The target is a DUF169 domain-containing protein from Actinomycetes.

Target sequence: MRELADRLTSVLDLTFPPVALRFTTTAPADVPPPARPLPSACAMWREAERRTFYAPAGDHHGCPVGTMVMGFPVDEVGDRLGEVVTAMAACGYLSPEEAAAIPSVGRASSGIVYGPLADAGDTPDVVLLWVNAKQAMLLTEADGTAAWTAPPATVSGRPGCTALPLALQGGRPATSLGCIGMRTFTGIPDHLMLVAVPGAALRGFTDDVERLAAANDSMLALYSAMTP

Starting minibinder: MRRRGGSSSEAKSNPRRRRRILLRVFQRLLRKLEKLRDDLDDDEGDKKKKEILDKLIRAIREIINALERRTRDDDDDDR

The structures and binding outcomes here are all predictions, with no experimental measurements behind them.

The first variant is Glu62→Phe, in the binder's second helix, where the glutamate rests against the target's Pro96. With this change, the binder's predicted engagement with the target is severely impaired. The model cannot place the complex reliably, so there are no new contacts to read. A rigid ring may fit poorly where a flexible, charged side chain lay. The starting design remains the current lead.

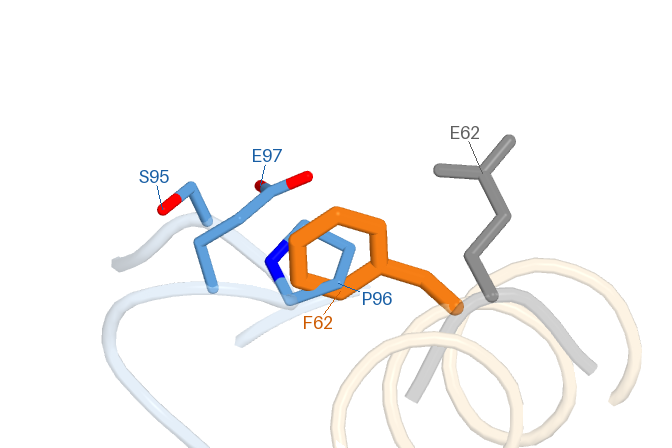
Glu62→Phe laid onto the earlier pose near target Ser95, Pro96 and Glu97, with the old side chain gray, the new one orange and target residues blue. The close-ups each come from a single predicted structure, whose polar contacts are dashed; the text goes by what most predictions agree on, which may be fewer bonds.

Phe26→Tyr adds a hydroxyl to a first-helix ring that lies on the target's Gly82 and Val85. Basically, this pushes predicted binding far downward. Again no trustworthy pose emerges. Glycine leaves a shallow patch on a helix that a ring can cover, and perhaps this one offers a hydroxyl neither room nor a partner. Phe26 stays.

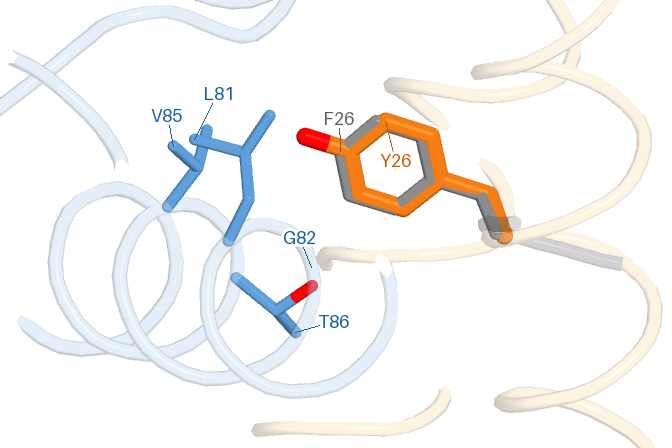
Phe26→Tyr beside target Leu81, Gly82, Val85 and Thr86.

Arg18→Leu replaces a first-helix arginine that only grazes the target's Val74 and Ser104. With leucine, modelled binding comes out stronger than for the current lead. Leu18 settles against the target's Met68 and Val74, greasy side chains that probably suit a hydrocarbon neighbor better than a charged one. This variant becomes the current lead.

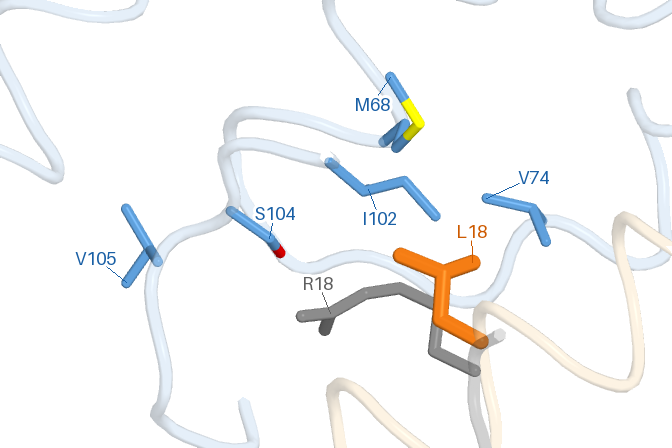
Arg18→Leu among target Met68, Val74 and Ser104.

In Asn14→Asp/Glu62→Ala/Arg70→Val, the original residues respectively brush the target's Gly106, lean on its Pro96, and lie across its Ala100 and Ala101. Of the two, the current lead and this variant, the better predicted binder is the current lead. Ala62 still reaches Pro96, but Asp14 and Val70 make no lasting contact. Thinner coverage of the target may contribute, though no single change can be blamed. All three are dropped.

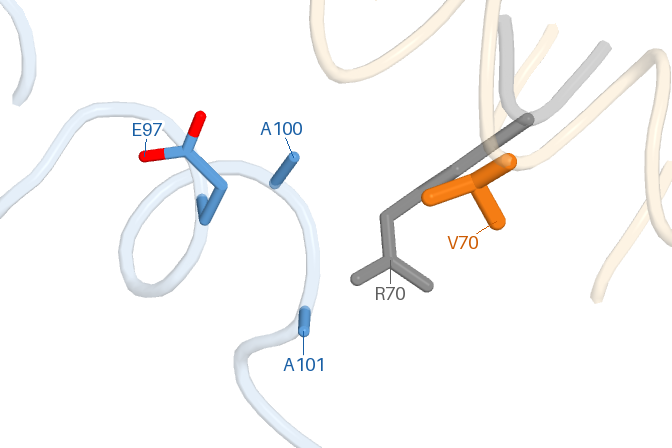
Arg70→Val near target Glu97, Ala100 and Ala101.

Leu29→Glu puts a charge on the first helix where leucine meets the target's Gly82 and Glu83. After this change, the predicted affinity is lower. Glu29 touches the same residues but brings its negative charge close to Glu83, a plausible source of repulsion in this design. The binder's Ile60 gains contact with target Thr86, while its Leu18 loses Val74 and its Arg70 loses Ala101. The current lead stands.

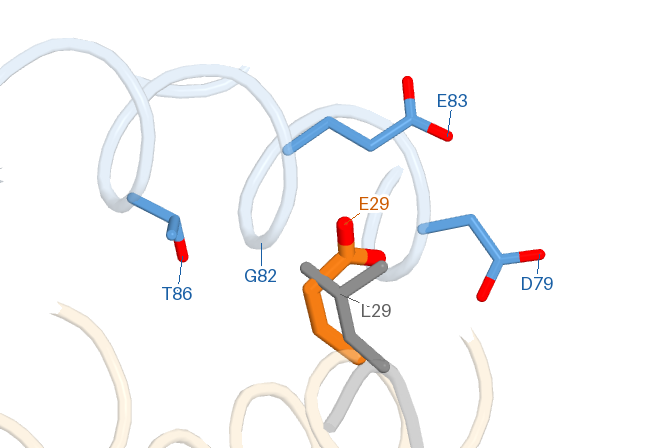
Leu29→Glu beside target Asp79, Gly82, Glu83 and Thr86.

Ile60→Ala trims a second-helix residue that, in the current lead, just skims the target's Thr86. If the binder takes on this change, its engagement will likely be enhanced. Ala60 is also only lightly in touch with Thr86, but the binder's Leu29 now packs against that threonine. Removing bulk may let the neighboring side chains seat better. Ala60 joins Leu18 in the current lead.

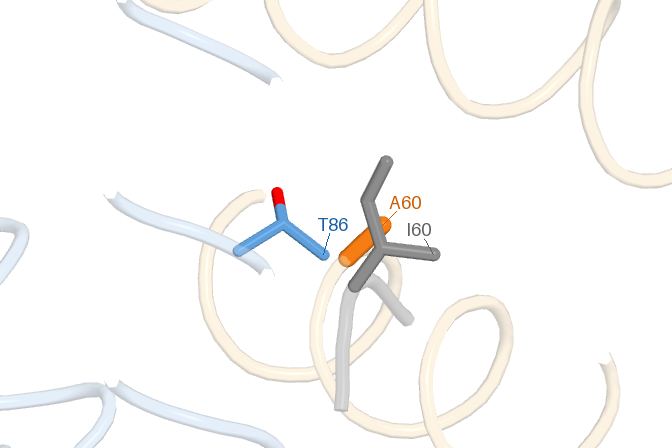
Ile60→Ala next to target Thr86.

Ala11→Ile enlarges a residue near the binder's N-terminus that has no regular contact with the target. Predicted binding essentially goes nowhere. Ile11 only brushes the target's Arg107, probably burying too little surface to matter, and it is not kept.

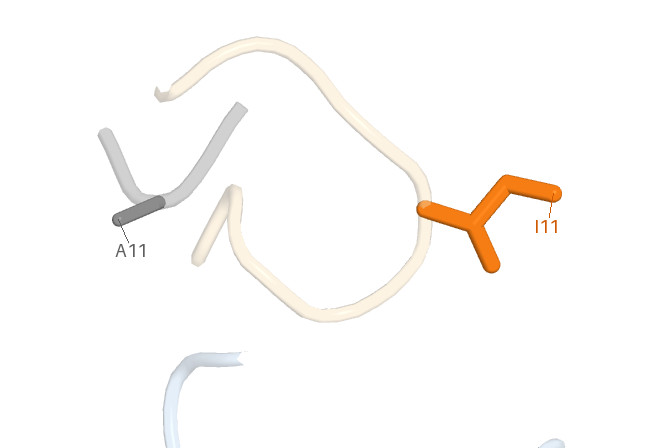
Ala11→Ile, with the old binder laid onto the new pose and no target residue close enough to draw.

Arg70→Lys keeps the positive charge of the second-helix residue lying over the target's Ala100 and Ala101. Computed binding comes out about equal to the current lead's. Lys70 holds on to Ala100 alone, which suggests that the Ala101 contact is worth little. Arginine stays.

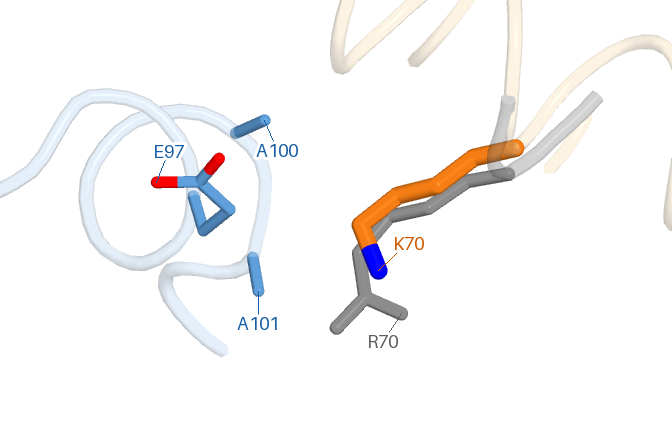
Arg70→Lys near target Glu97, Ala100 and Ala101.

Leu29→Glu/Ile52→Leu/Leu56→Lys alters both helices. Leu29 currently touches the target's Gly82, Glu83 and Thr86, Ile52 has no stable target contact, and Leu56 sits on Thr86. Between this variant and the current lead, the better predicted binder is the variant. Glu29 retains Gly82 and Glu83, Leu52 stays out of the interface, and Lys56 packs on target Ala90. The binder's Ile63 loses target Val85.

Glu29 was unfavorable alone, so its surroundings seem to matter. Lys56 might offset its charge, or the Ala60 now present might alter the fit, but the contacts do not settle this. All three changes enter the current lead, with none singled out for credit.

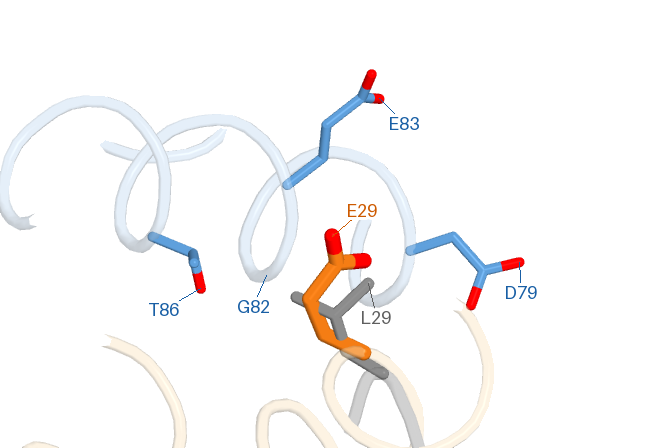
Leu29→Glu, from the triple variant, beside target Asp79, Gly82, Glu83 and Thr86.

Phe26→Leu/Arg28→Ser/Ala60→Pro replaces the ring on target Gly82 and Val85, an arginine that forms a salt bridge with target Asp79, and the alanine near target Thr86. After these changes, the modelled affinity is far lower. Leu26 reaches only Gly82, Ser28 loses the bridge, and Pro60 presses on Thr86.

The whole binder shifts. Its Glu29 and Lys56 lose their contacts, while its Asn14 hydrogen-bonds to the backbone of target Gly71 and Val105 and packs on Ala108. Lost packing, lost charge pairing and proline's tendency to disrupt helices could all contribute. The variant is discarded.

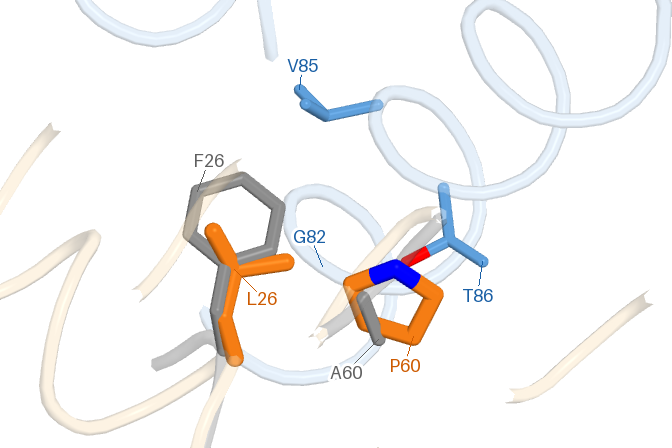
Phe26→Leu and Ala60→Pro near target Gly82, Val85 and Thr86.

Ile63→Phe enlarges a second-helix residue that sits against the target's Pro96 and Ala99. With this change, engagement is expected to be badly impaired. The ring keeps both contacts and adds target Val85 and Ala89, but the binder's Lys56 and Ala59 both lose target Ala90. It probably acts as a wedge, gaining local contact while lifting the neighboring stretch of helix. Ile63 stays.

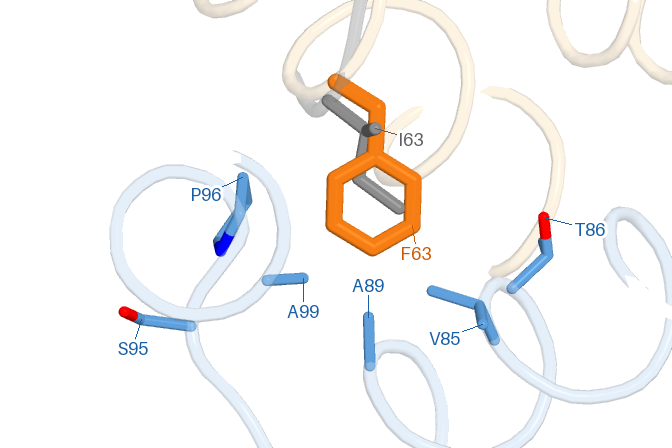
Ile63→Phe among target Val85, Ala89, Pro96 and Ala99.

Asn65→Glu adds a charge at a second-helix position with no consistent target contact. This leaves predicted binding basically where it was. Glu65 finds no partner on the target either, which likely explains the indifference, and the current lead is unchanged.

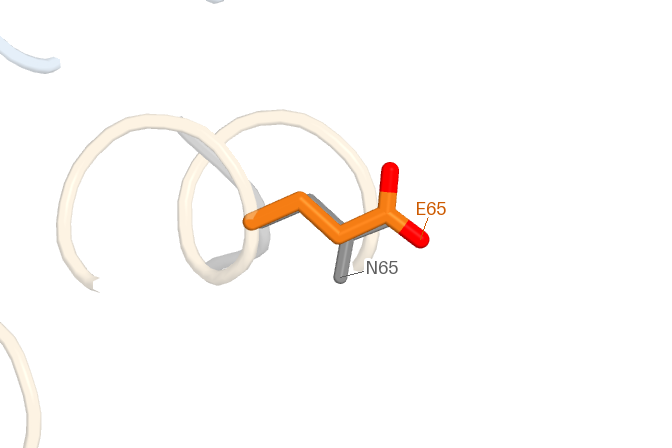
Asn65→Glu, with no target residue close enough to draw.

Asn14→Phe removes an asparagine that, in the current lead, hydrogen-bonds to the backbone of target Gly106. Modelled binding comes out roughly level with the current lead's. Phe14 lies along the target's loop at Ser104, Val105 and Gly106, so new packing may make up for the lost hydrogen bond. Asn14 is retained.

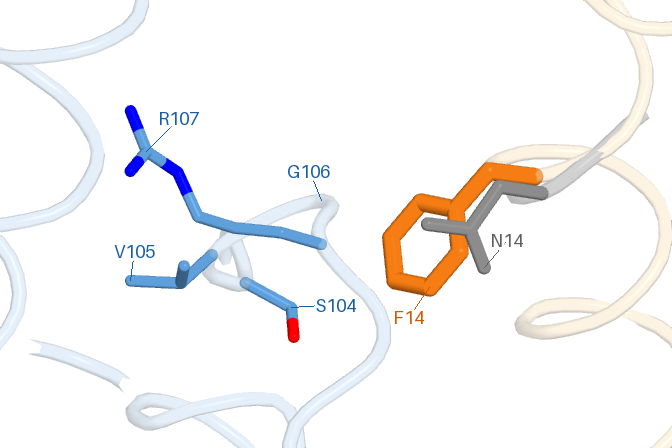
Asn14→Phe along target Ser104, Val105, Gly106 and Arg107.

In Ile21→Thr/Leu67→Ile/Arg70→Lys, Ile21 starts out grazing the target's Val74 and Asp75, Leu67 rests on its Ala100, and Arg70 covers its Ala100 and Ala101. Of this variant and the current lead, neither is predicted to be the better binder. Thr21 still skims Val74, Ile67 keeps Ala100, and Lys70 drifts out of contact, while the binder's Val25 picks up target Leu81. These positions appear tolerant, although small gains and losses could be cancelling. The changes are not carried forward.

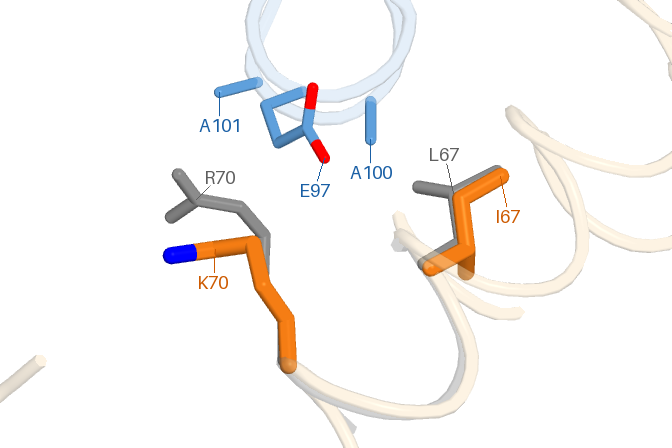
Arg70→Lys and Leu67→Ile near target Glu97, Ala100 and Ala101.

Lys32→Met/Ala60→Leu/Arg69→Leu swaps out a lysine lightly touching target Asp79, the alanine by target Thr86, and an arginine salt-bridged to target Glu97. After these changes, the computed affinity is much lower. Met32 and Leu69 make no sustained target contact, and Leu60 packs on Thr86. Removing two positive charges near acidic residues and restoring bulk at position 60 are both plausible causes, but this variant cannot separate them. The current lead holds.

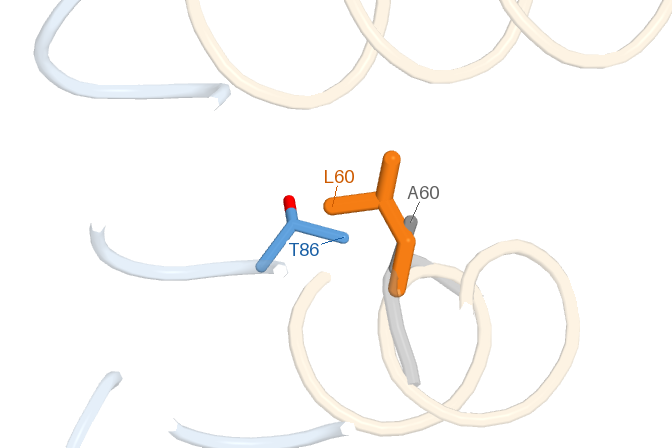
Ala60→Leu next to target Thr86.

Arg28→Lys changes the binder's half of the salt bridge with target Asp79. With lysine here, engagement will likely be preserved. Lys28 forms the same bridge, suggesting that either long, positive side chain will serve. Arg28 remains in place.

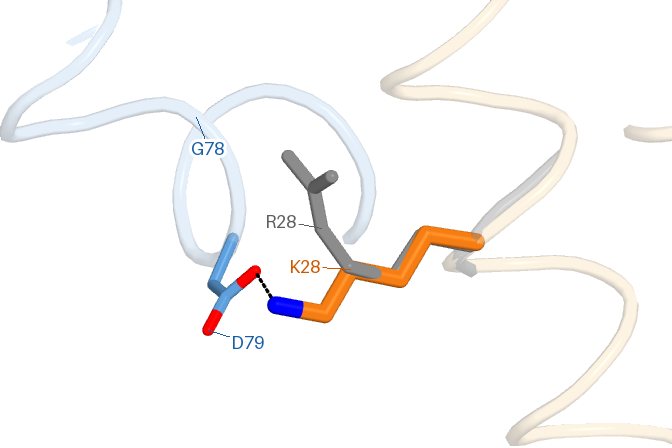
Arg28→Lys beside target Gly78 and Asp79.

Arg58→Lys alters a second-helix residue that does not reliably touch the target. It moves predicted binding in neither direction. Lys58 also stays clear, and although the binder's Arg70 loses target Ala101, that contact again seems minor. The change is not adopted.

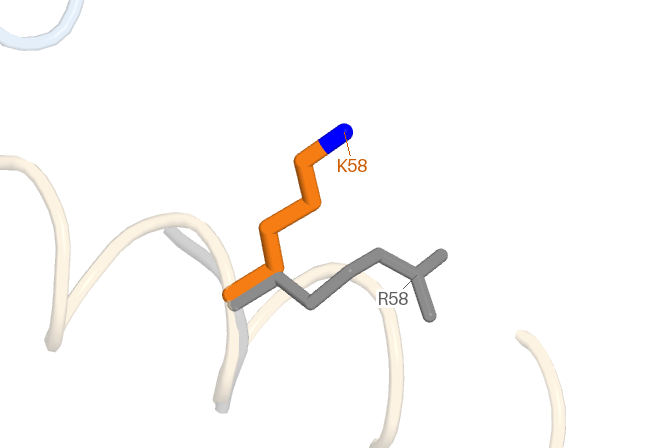
Arg58→Lys, with no target residue close enough to draw.

The best design overall carries Arg18→Leu/Leu29→Glu/Ile52→Leu/Leu56→Lys/Ile60→Ala. It is predicted to bind far better than the starting design, and its interface is modelled with confidence.

Final sequence: MRRRGGSSSEAKSNPRRLRRILLRVFQRELRKLEKLRDDLDDDEGDKKKKELLDKKIRAAREIINALERRTRDDDDDDR

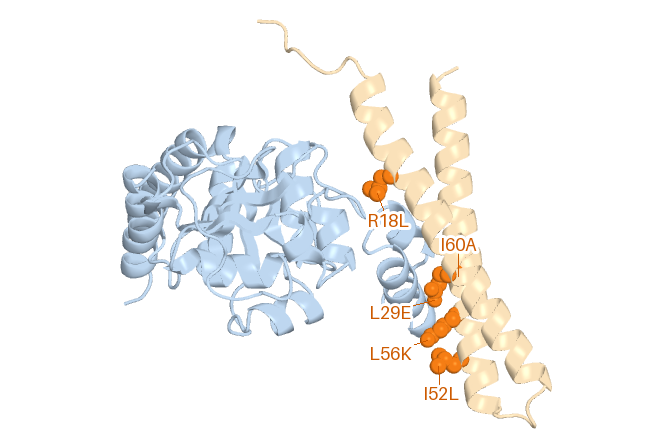
The final complex, with the target pale blue, the binder pale orange and side chains that differ from the start shown as orange spheres.

For this target, the predictions favor two helices presenting closely sized, nonpolar side chains. On the binder's first helix, that means leucines at 18 and 22 against target Met68, Val25 over target Gly78, and Phe26 over target Gly82 and Val85. On the second, Ala59 meets target Ala89 and Ala90, Ile63 fits against target Pro96 and Ala99, and leucine or isoleucine at 67 covers target Ala100. Position 60 does best with a small residue.

Charged residues complete the modelled interface: arginine or lysine at binder position 28 for target Asp79, and Arg69 for target Glu97, though Arg69 was never changed alone. Glu29 is favored only in the design that also has Leu52, Lys56 and Ala60. Binder positions 11, 14, 58, 65 and 70 each accept at least one substitution with little predicted effect.

The predictions argue against tyrosine at binder position 26, phenylalanine at 62 or 63, and a lone glutamate swap at 29 beside target Glu83. They also suggest caution with proline or bulky residues at 60 and with removing either salt bridge, although proline, leucine and the bridge losses appeared only in combinations.